# A minibinder for a charged face of a sponge death domain

This site asks a binder to cover a few nonpolar side chains set among many charged and polar ones. Stripping water from a charged group is costly unless something pairs with it, so shape and charge have to be solved together. The target is a death domain-containing protein from Amphimedon queenslandica, and the binder is a helical miniprotein of 93 residues. All structures and binding outcomes here are computed predictions, not measurements.

Target sequence: PVAPSVVPIDSVLPAGSVLNESHAPVILKAINKIVNEWETLGIFLGIENEELKLIHSNNFYQINVSRKDMIIHWLKTGTATREKLIKALEDLERNDVAAEVKHLPK

Starting binder: MKLSEGEKERLARRIHRRVARLIRRKVRRQARRGKSERKILRDNADVYKREVERAARRVAIRLGNKDLLRFLVSPDLSDLLEVVKEEARKARQ

Predicted complex (target, then binder):
């Protein structure tokens, strides 16, 4: 077999693998429309309510900062995947946002 | 009037618990209709937070301490989650 010589399209949010903090910017961009539902999204991602409470208290004035810290926390768990994010968004009935994630290059 | 950290915590818990009790009937109806815990939470979290804010604002005004509002409205979904979990479990029996 011949090794491919073509530079592949760069993955933005890989499928089937654990995500890490380097993926936070692309996730945050995709979920930018999730404003008032960010806490429920966190719960659907499996984050303990006590952690969300701590995150919110540290960022009381700004939902975007709380949402950012929540996503970073989730990515640090070592269990985050593209598929889990999509499932959580579908459970939230935000299929518009789930579609944006589904269109990110794997 | 200044409150200790413990007094603020107890006051917040009272407000959150009272609001969770007020919406329990609605949650029970949703659970009996077969809605999942996730859907019930999604449908009630916003109302719950708004009612906590309303109650907290009245308390902060009454005590003349608007800094309390931030502390009292800090999200703590624990009481709502307990109500949702309990009513969903009961509906399955």
């Amino acid at each position: 077999p011949v090794a491919p010589s073509v530079v592949p399209i760069d993955s933005v949010l890989p499928a089937g693998s654990v995500l890490n903090e380097s993926h936070a910017p692309v996730i945050l961009k995709a979920i930018n429309k999730i404003v008032n539902e960010w806490e429920t999204l966190g719960i659907f991602l499996g984050i303990e309510n006590e952690e969300l409470k701590l995150i919110h208290s540290n960022n009381f004035y700004q939902i975007n900062v709380s949402r950012k810290d929540m996503i970073i926390h989730w990515l640090k768990t070592g269990t985050a995947t593209r598929e889990k994010l999509i499932k959580a968004l579908e459970d939230l009935e935000r299929n518009d946002v789930a579609a944006e994630v589904k269109h990110l290059p794997k | 009037m200044k409150l200790s950290e413990g007094e603020k915590e107890r006051l917040a818990r009272r407000i959150h618990r009272r609001v969770a009790r007020l919406i329990r009937r609605k949650v029970r109806r949703q659970a009996r209709r077969g809605k999942s815990e996730r859907k019930i939470l999604r449908d009630n979290a916003d109302v719950y937070k708004r009612e906590v804010e309303r109650a907290a604002r009245r308390v902060a005004i009454r005590l003349g301490n608007k800094d309390l509002l931030r502390f009292l409205v800090s999200p703590d979904l624990s009481d709502l989650l307990e109500v949702v979990k309990e009513e969903a479990r009961k509906a399955r029996q």

Each round alters the parent, meaning the best design so far. Changed positions always belong to the binder.

## Helix 2 and the loop before helix 4

Round 1 changes L to W at position 41, R to H at 42, P to R at 75 and D to S at 76. In helix 2, L41 rests on target T40 and I43, while R42 lies against target L92 and pairs with E93. In the loop, P75 meets target E39 and H56, and D76 bonds to target N49 and K53. The predicted grip is loosened, and the parent stays. No reliable pose emerges, and no single change can be blamed.

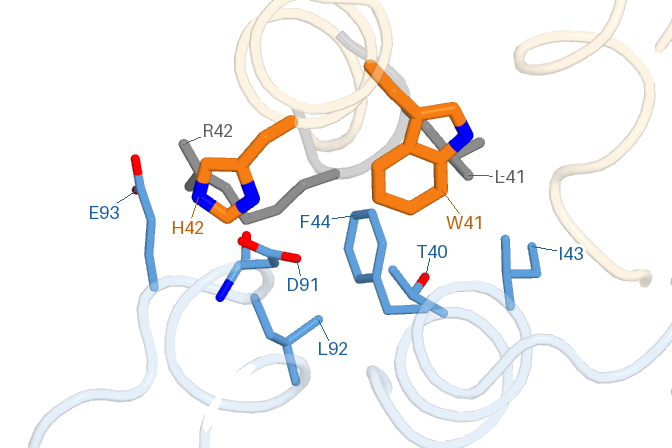
R to H at 42 and L to W at 41, old side chains gray and new ones orange, with target T40, I43, L92 and E93 in blue. These views use one predicted model apiece and draw its polar contacts as dashes; the text goes by what most predictions agree on, which may be fewer bonds.

Round 2 changes R to E at position 70, which touches target Y61, and L to F at 81, which touches target N49. Engineered into the parent, the pair weakens predicted binding and is dropped. The binder's placement becomes uncertain, so contacts offer no explanation.

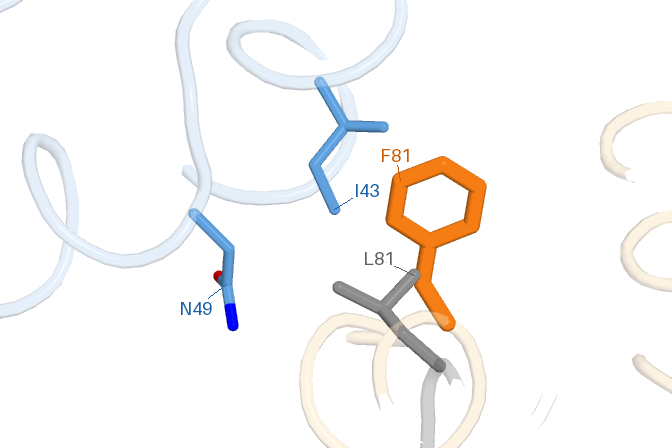
L to F at 81, beside target I43 and N49.

Round 3 changes F to H at position 71, where the ring only grazes target F60. With this change included, the binder is expected to track the parent closely, and the parent is retained. The histidine just brushes target Y61, suggesting a peripheral position.

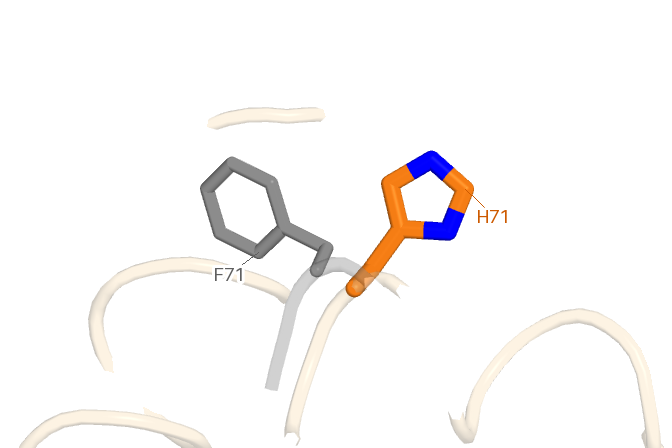
F to H at 71, with no target residue near enough to draw.

Round 4 changes R to Y at position 42, the partner of target L92 and E93, and V to M at 73, which has no lasting contact. The modelled hold slackens, and both are discarded. There is no dependable pose, though losing a positive charge beside E93 is a plausible cost.

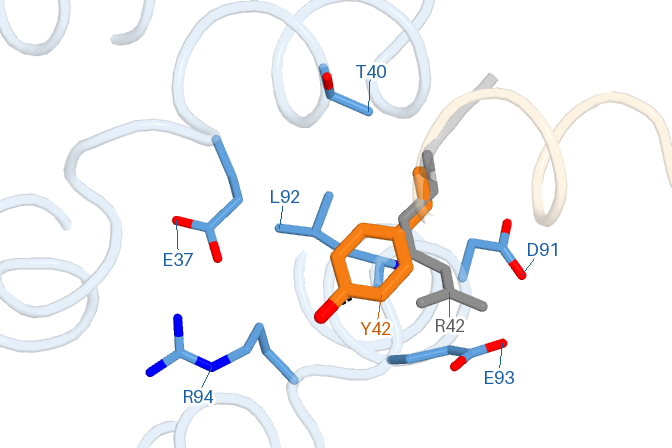
R to Y at 42, near target E37, L92 and E93.

## Helix 1 and the target's acidic edge

Round 5 changes E to R at position 9, a helix 1 residue with no steady hold on the target. Built into the parent, it leaves predicted binding about the same and is not kept. The arginine finds no partner either, probably why the charge reversal matters little.

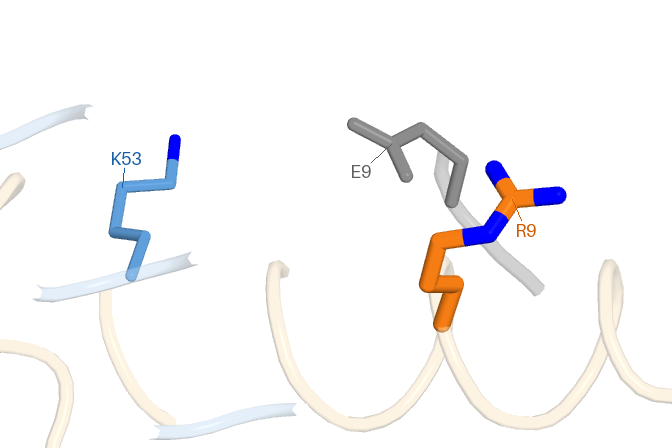
E to R at 9, with target K53.

Round 6 changes R to K at position 42, where the arginine packs against target L92 and salt-bridges E93. With lysine there, the binder is predicted to outbind the parent, and it becomes the new parent. K42 still lies against L92 and E93, but its salt bridge goes to target E37. The shorter cation may fit this acidic edge better, even though binder D43 now sits near the like charge of E93.

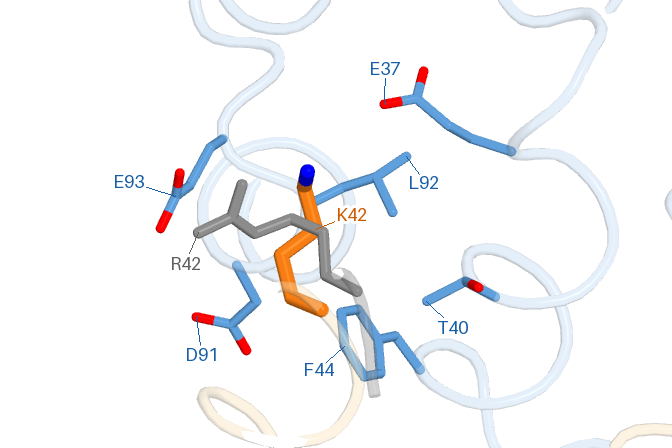
R to K at 42, among target E37, L92 and E93.

Round 7 changes K to R at position 39, F to V at 71, S to F at 74 and L to H at 77. K39 pairs with target E93, S74 touches target Y61 while F71 grazes it, and L77 skims target E39, T40, I43 and N49. The predicted grip is greatly loosened, and the set is dropped. Without a trustworthy pose, the cause stays open.

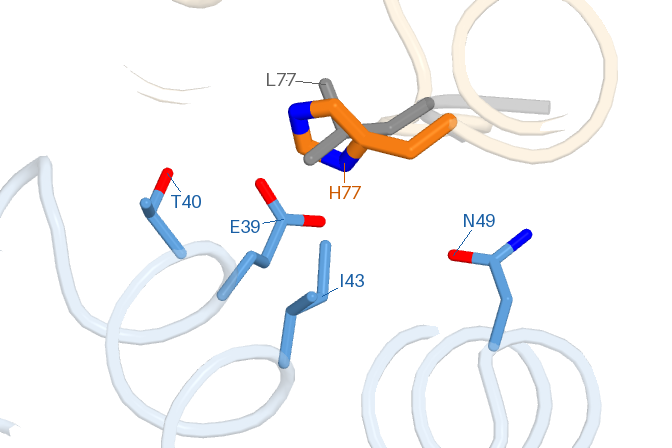
L to H at 77, near target E39, T40, I43 and N49.

Round 8 changes D to L at position 46, where the aspartate makes no consistent contact. Introduced into the parent, leucine greatly tightens predicted binding and is carried forward. It settles against target N36 and E37. The likely benefit is twofold: added packing, and one less negative charge facing an acidic surface.

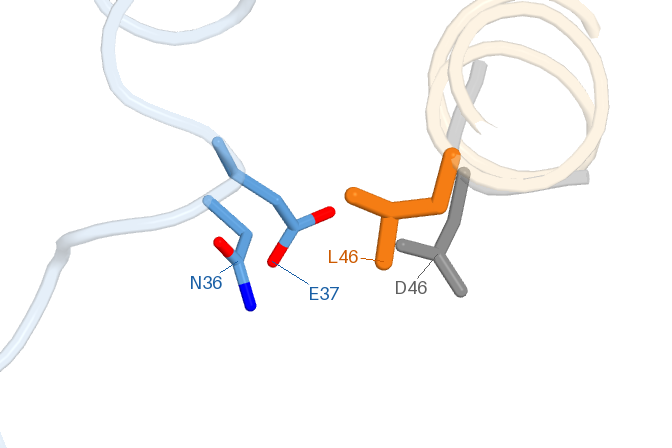
D to L at 46, beside target N36 and E37.

Round 9 changes K to Y at position 39, K to S at 49, R to W at 70 and L to Y at 81. K39 pairs with target E93, and K49 with target E39 and the N36 backbone. R70 touches target Y61, and L81 target I43 and N49. Carrying these, the binder is expected to fall far short of the parent, which stays. No pose is convincing, and removing two salt bridges may contribute.

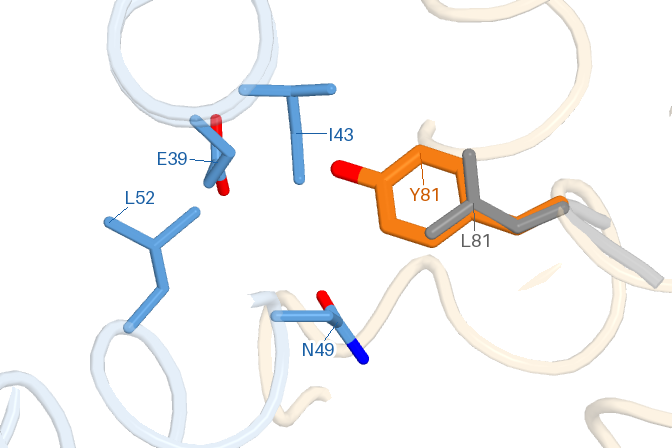
L to Y at 81, laid onto the parent's pose near target E39, I43, N49 and L52.

Round 10 changes K to N at position 42, L to D at 46, P to V at 75 and S to D at 78. K42 engages target E37, F44, L92 and E93, and L46 covers target N36 and E37. P75 meets target E39 and H56, and S78 hydrogen-bonds to target N49. The computed grip weakens sharply, so none is kept. The placement is unresolved, but undoing the leucine of round 8 probably contributes.

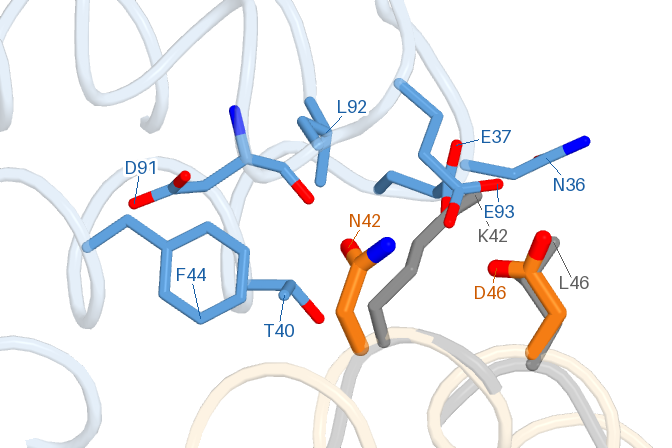
K to N at 42 and L to D at 46, laid onto the parent's pose near target N36, E37, L92 and E93.

## The loop and its flanking helices

Round 11 changes S to V at position 74, which has no stable contact in this parent, and S to G at 78, which hydrogen-bonds to target N49. Engineered into the parent, the pair strengthens predicted binding, and both are kept. V74 packs against target H56, while G78 only brushes N49. The new packing may outweigh the lost bond, but neither change is tested alone.

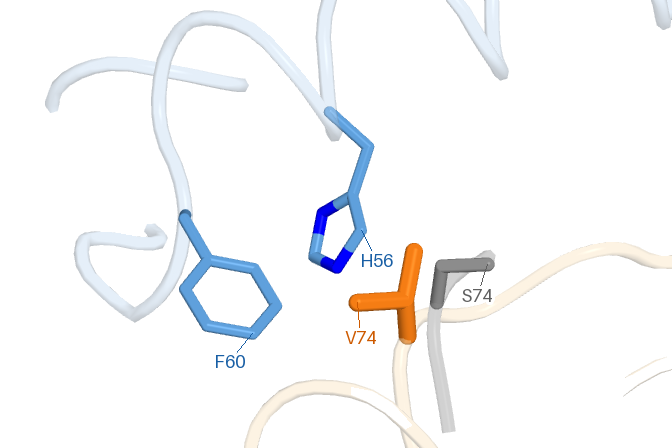
S to V at 74, beside target H56 and F60.

Round 12 changes K to H at position 49, R to Q at 70, D to N at 76 and L to A at 77. K49 bonds to target N36 and E39, R70 touches target Y61, D76 bonds to target N49 and K53, and L77 rests on target E39. With these included, the binder is predicted to trail the parent by a wide margin and is set aside. It finds no clear pose, perhaps because two salt bridges lose a charged partner.

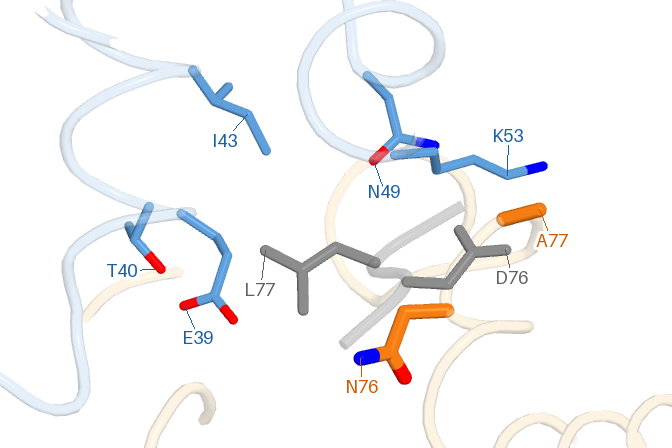
L to A at 77 and D to N at 76, laid onto the parent's pose near target E39, N49 and K53.

Round 13 changes R to K at position 70, against target Y61, and D to K at 76, the partner of target N49 and K53. The modelled grip is much looser, and the parent stays. The binder docks differently, with K70 free of steady contact and K76 pairing with target E39. A cation facing K53 plausibly disfavors the original arrangement, though position 70 may share the blame.

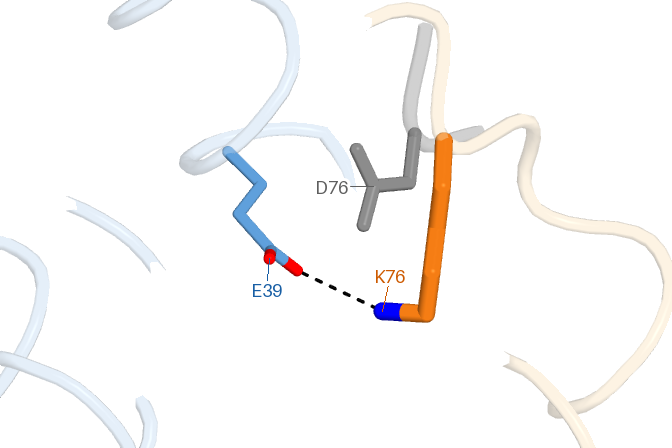
D to K at 76 with target E39, the parent laid onto the new pose.

Round 14 changes L to R at position 46, R to A at 70, P to S at 75 and L to H at 81. On the target, L46 covers N36 and E37, R70 touches Y61, P75 meets E39 and H56, and L81 meets I43 and N49. Placed in the parent, these greatly weaken predicted binding and are dropped. The pose shifts, and of the four only H81 keeps a faint contact, with target I43. Binder K42 and D76 also lose their respective hydrogen bonds to target L92 and N49, suggesting that the packing helped align them.

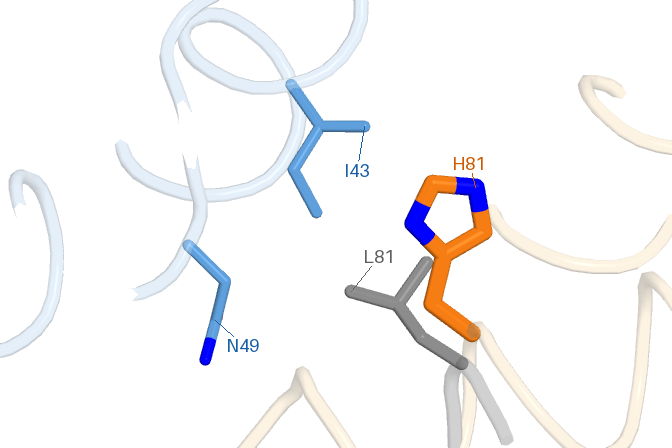
L to H at 81, near target I43 and N49.

Round 15 changes K to D at position 49, which bonds to target N36 and E39, and L to F at 77, which rests on E39. As long as both are present, the binder is expected to underperform badly, so the parent stays. In a shifted pose, F77 spreads over target E39, T40, I43 and N49, while D49 bonds to T40 but approaches target E37. Binder L46 gains packing, yet R38 loses target F44 and D91. Charge repulsion and that lost anchor probably outweigh the gains.

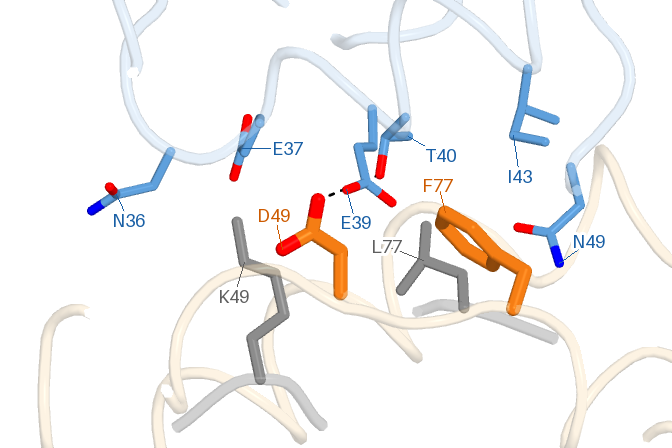
L to F at 77 and K to D at 49, with target E37, E39, T40, I43 and N49.

## Around the target's aromatic side chains

Round 16 changes I to L at position 23, L to F at 41, L to F at 69 and V to A at 73. Only L41 has steady contacts, with target T40 and I43. The predicted grip is tightened, and all four are carried forward. F41 reaches target F44 as well, F69 meets target F60 and Y61, and A73 touches F60, while L23 stays out of contact. Covering these rings likely repays a few contacts lost elsewhere and some closer like charges, although the credit cannot be divided.

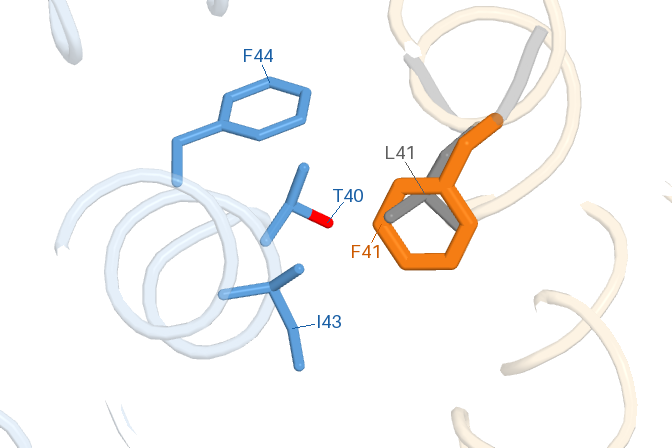
L to F at 41, against target T40, I43 and F44.

Round 17 changes R to Y at position 38. The arginine lies on target F44, hydrogen-bonds to its backbone and salt-bridges target D91, despite the target's nearby K87. Engineered into the parent, tyrosine greatly loosens predicted binding and is rejected. It still packs against F44 but makes neither polar link, and binder L46 loses target E37. This isolated change suggests that packing alone cannot replace the guanidinium's charge and hydrogen bonding.

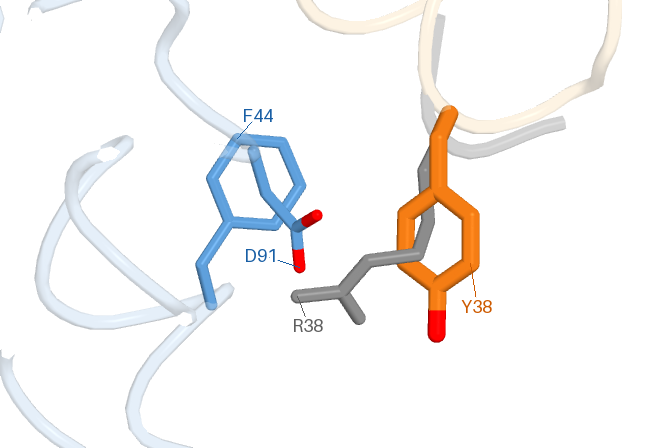
R to Y at 38, beside target F44 and D91.

Round 18 changes R to K at position 38, K to Y at 39, K to A at 49 and L to V at 77. On the target, R38 holds F44 and D91, K39 holds E93, K49 holds N36 and E39, and L77 meets E39 and N49. With this set, the binder is predicted to lag far behind the parent, which stays. No credible pose appears, and stripping cations from helix 2 is a likely cause.

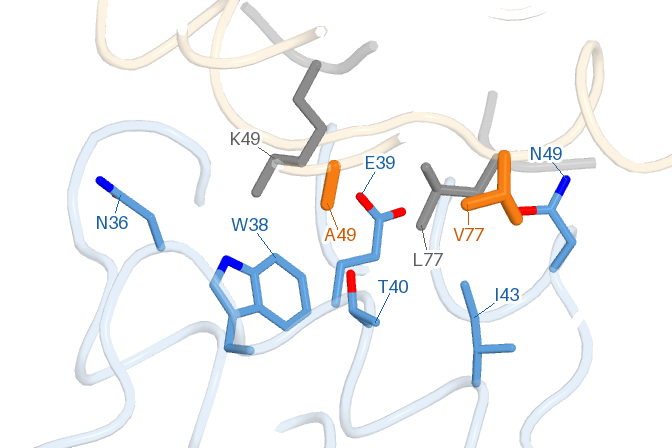
L to V at 77 and K to A at 49, near target N36, E39, I43 and N49.

## What the interface asks of a binder

The best design comes from round 16 and is predicted to bind far better than the start, with a confidently modelled interface. It carries K42, L46, V74 and G78 from earlier rounds, together with L23, F41, F69 and A73.

Its sequence: MKLSEGEKERLARRIHRRVARLLRRKVRRQARRGKSERKIFKDNALVYKREVERAARRVAIRLGNKDLFRFLAVPDLGDLLEVVKEEARKARQ

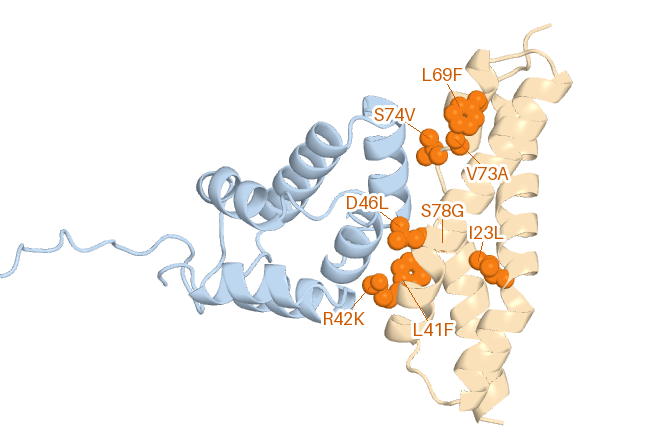
The whole final complex, target pale blue and binder pale orange, with side chains that differ from the start as orange spheres.

The predictions favor a positively charged helix 2, with binder R38, K39, K42 and K49 pairing with target D91, E93, E37 and E39, respectively. Single changes give the firmest lessons: arginine over tyrosine at 38, lysine over arginine at 42, and leucine over aspartate at 46, against target N36 and E37.

Grouped changes support nonpolar cover for the target's rings: an aromatic residue at 41 for F44, another at 69 for F60 and Y61, and small nonpolar residues at 73 and 74 around F60 and H56. In the favored pose, binder D76 engages target K53 and N49, the backbone at 77 and 78 also bonds to N49, and binder P75 and L81 pack against target H56 and I43, respectively.

The predictions argue against removing helix 2's cations, placing acids at 46 or 49, or reversing the charge at 76, though much of that evidence comes from combined changes. Added packing appears to pay when the charge pairs stay in place.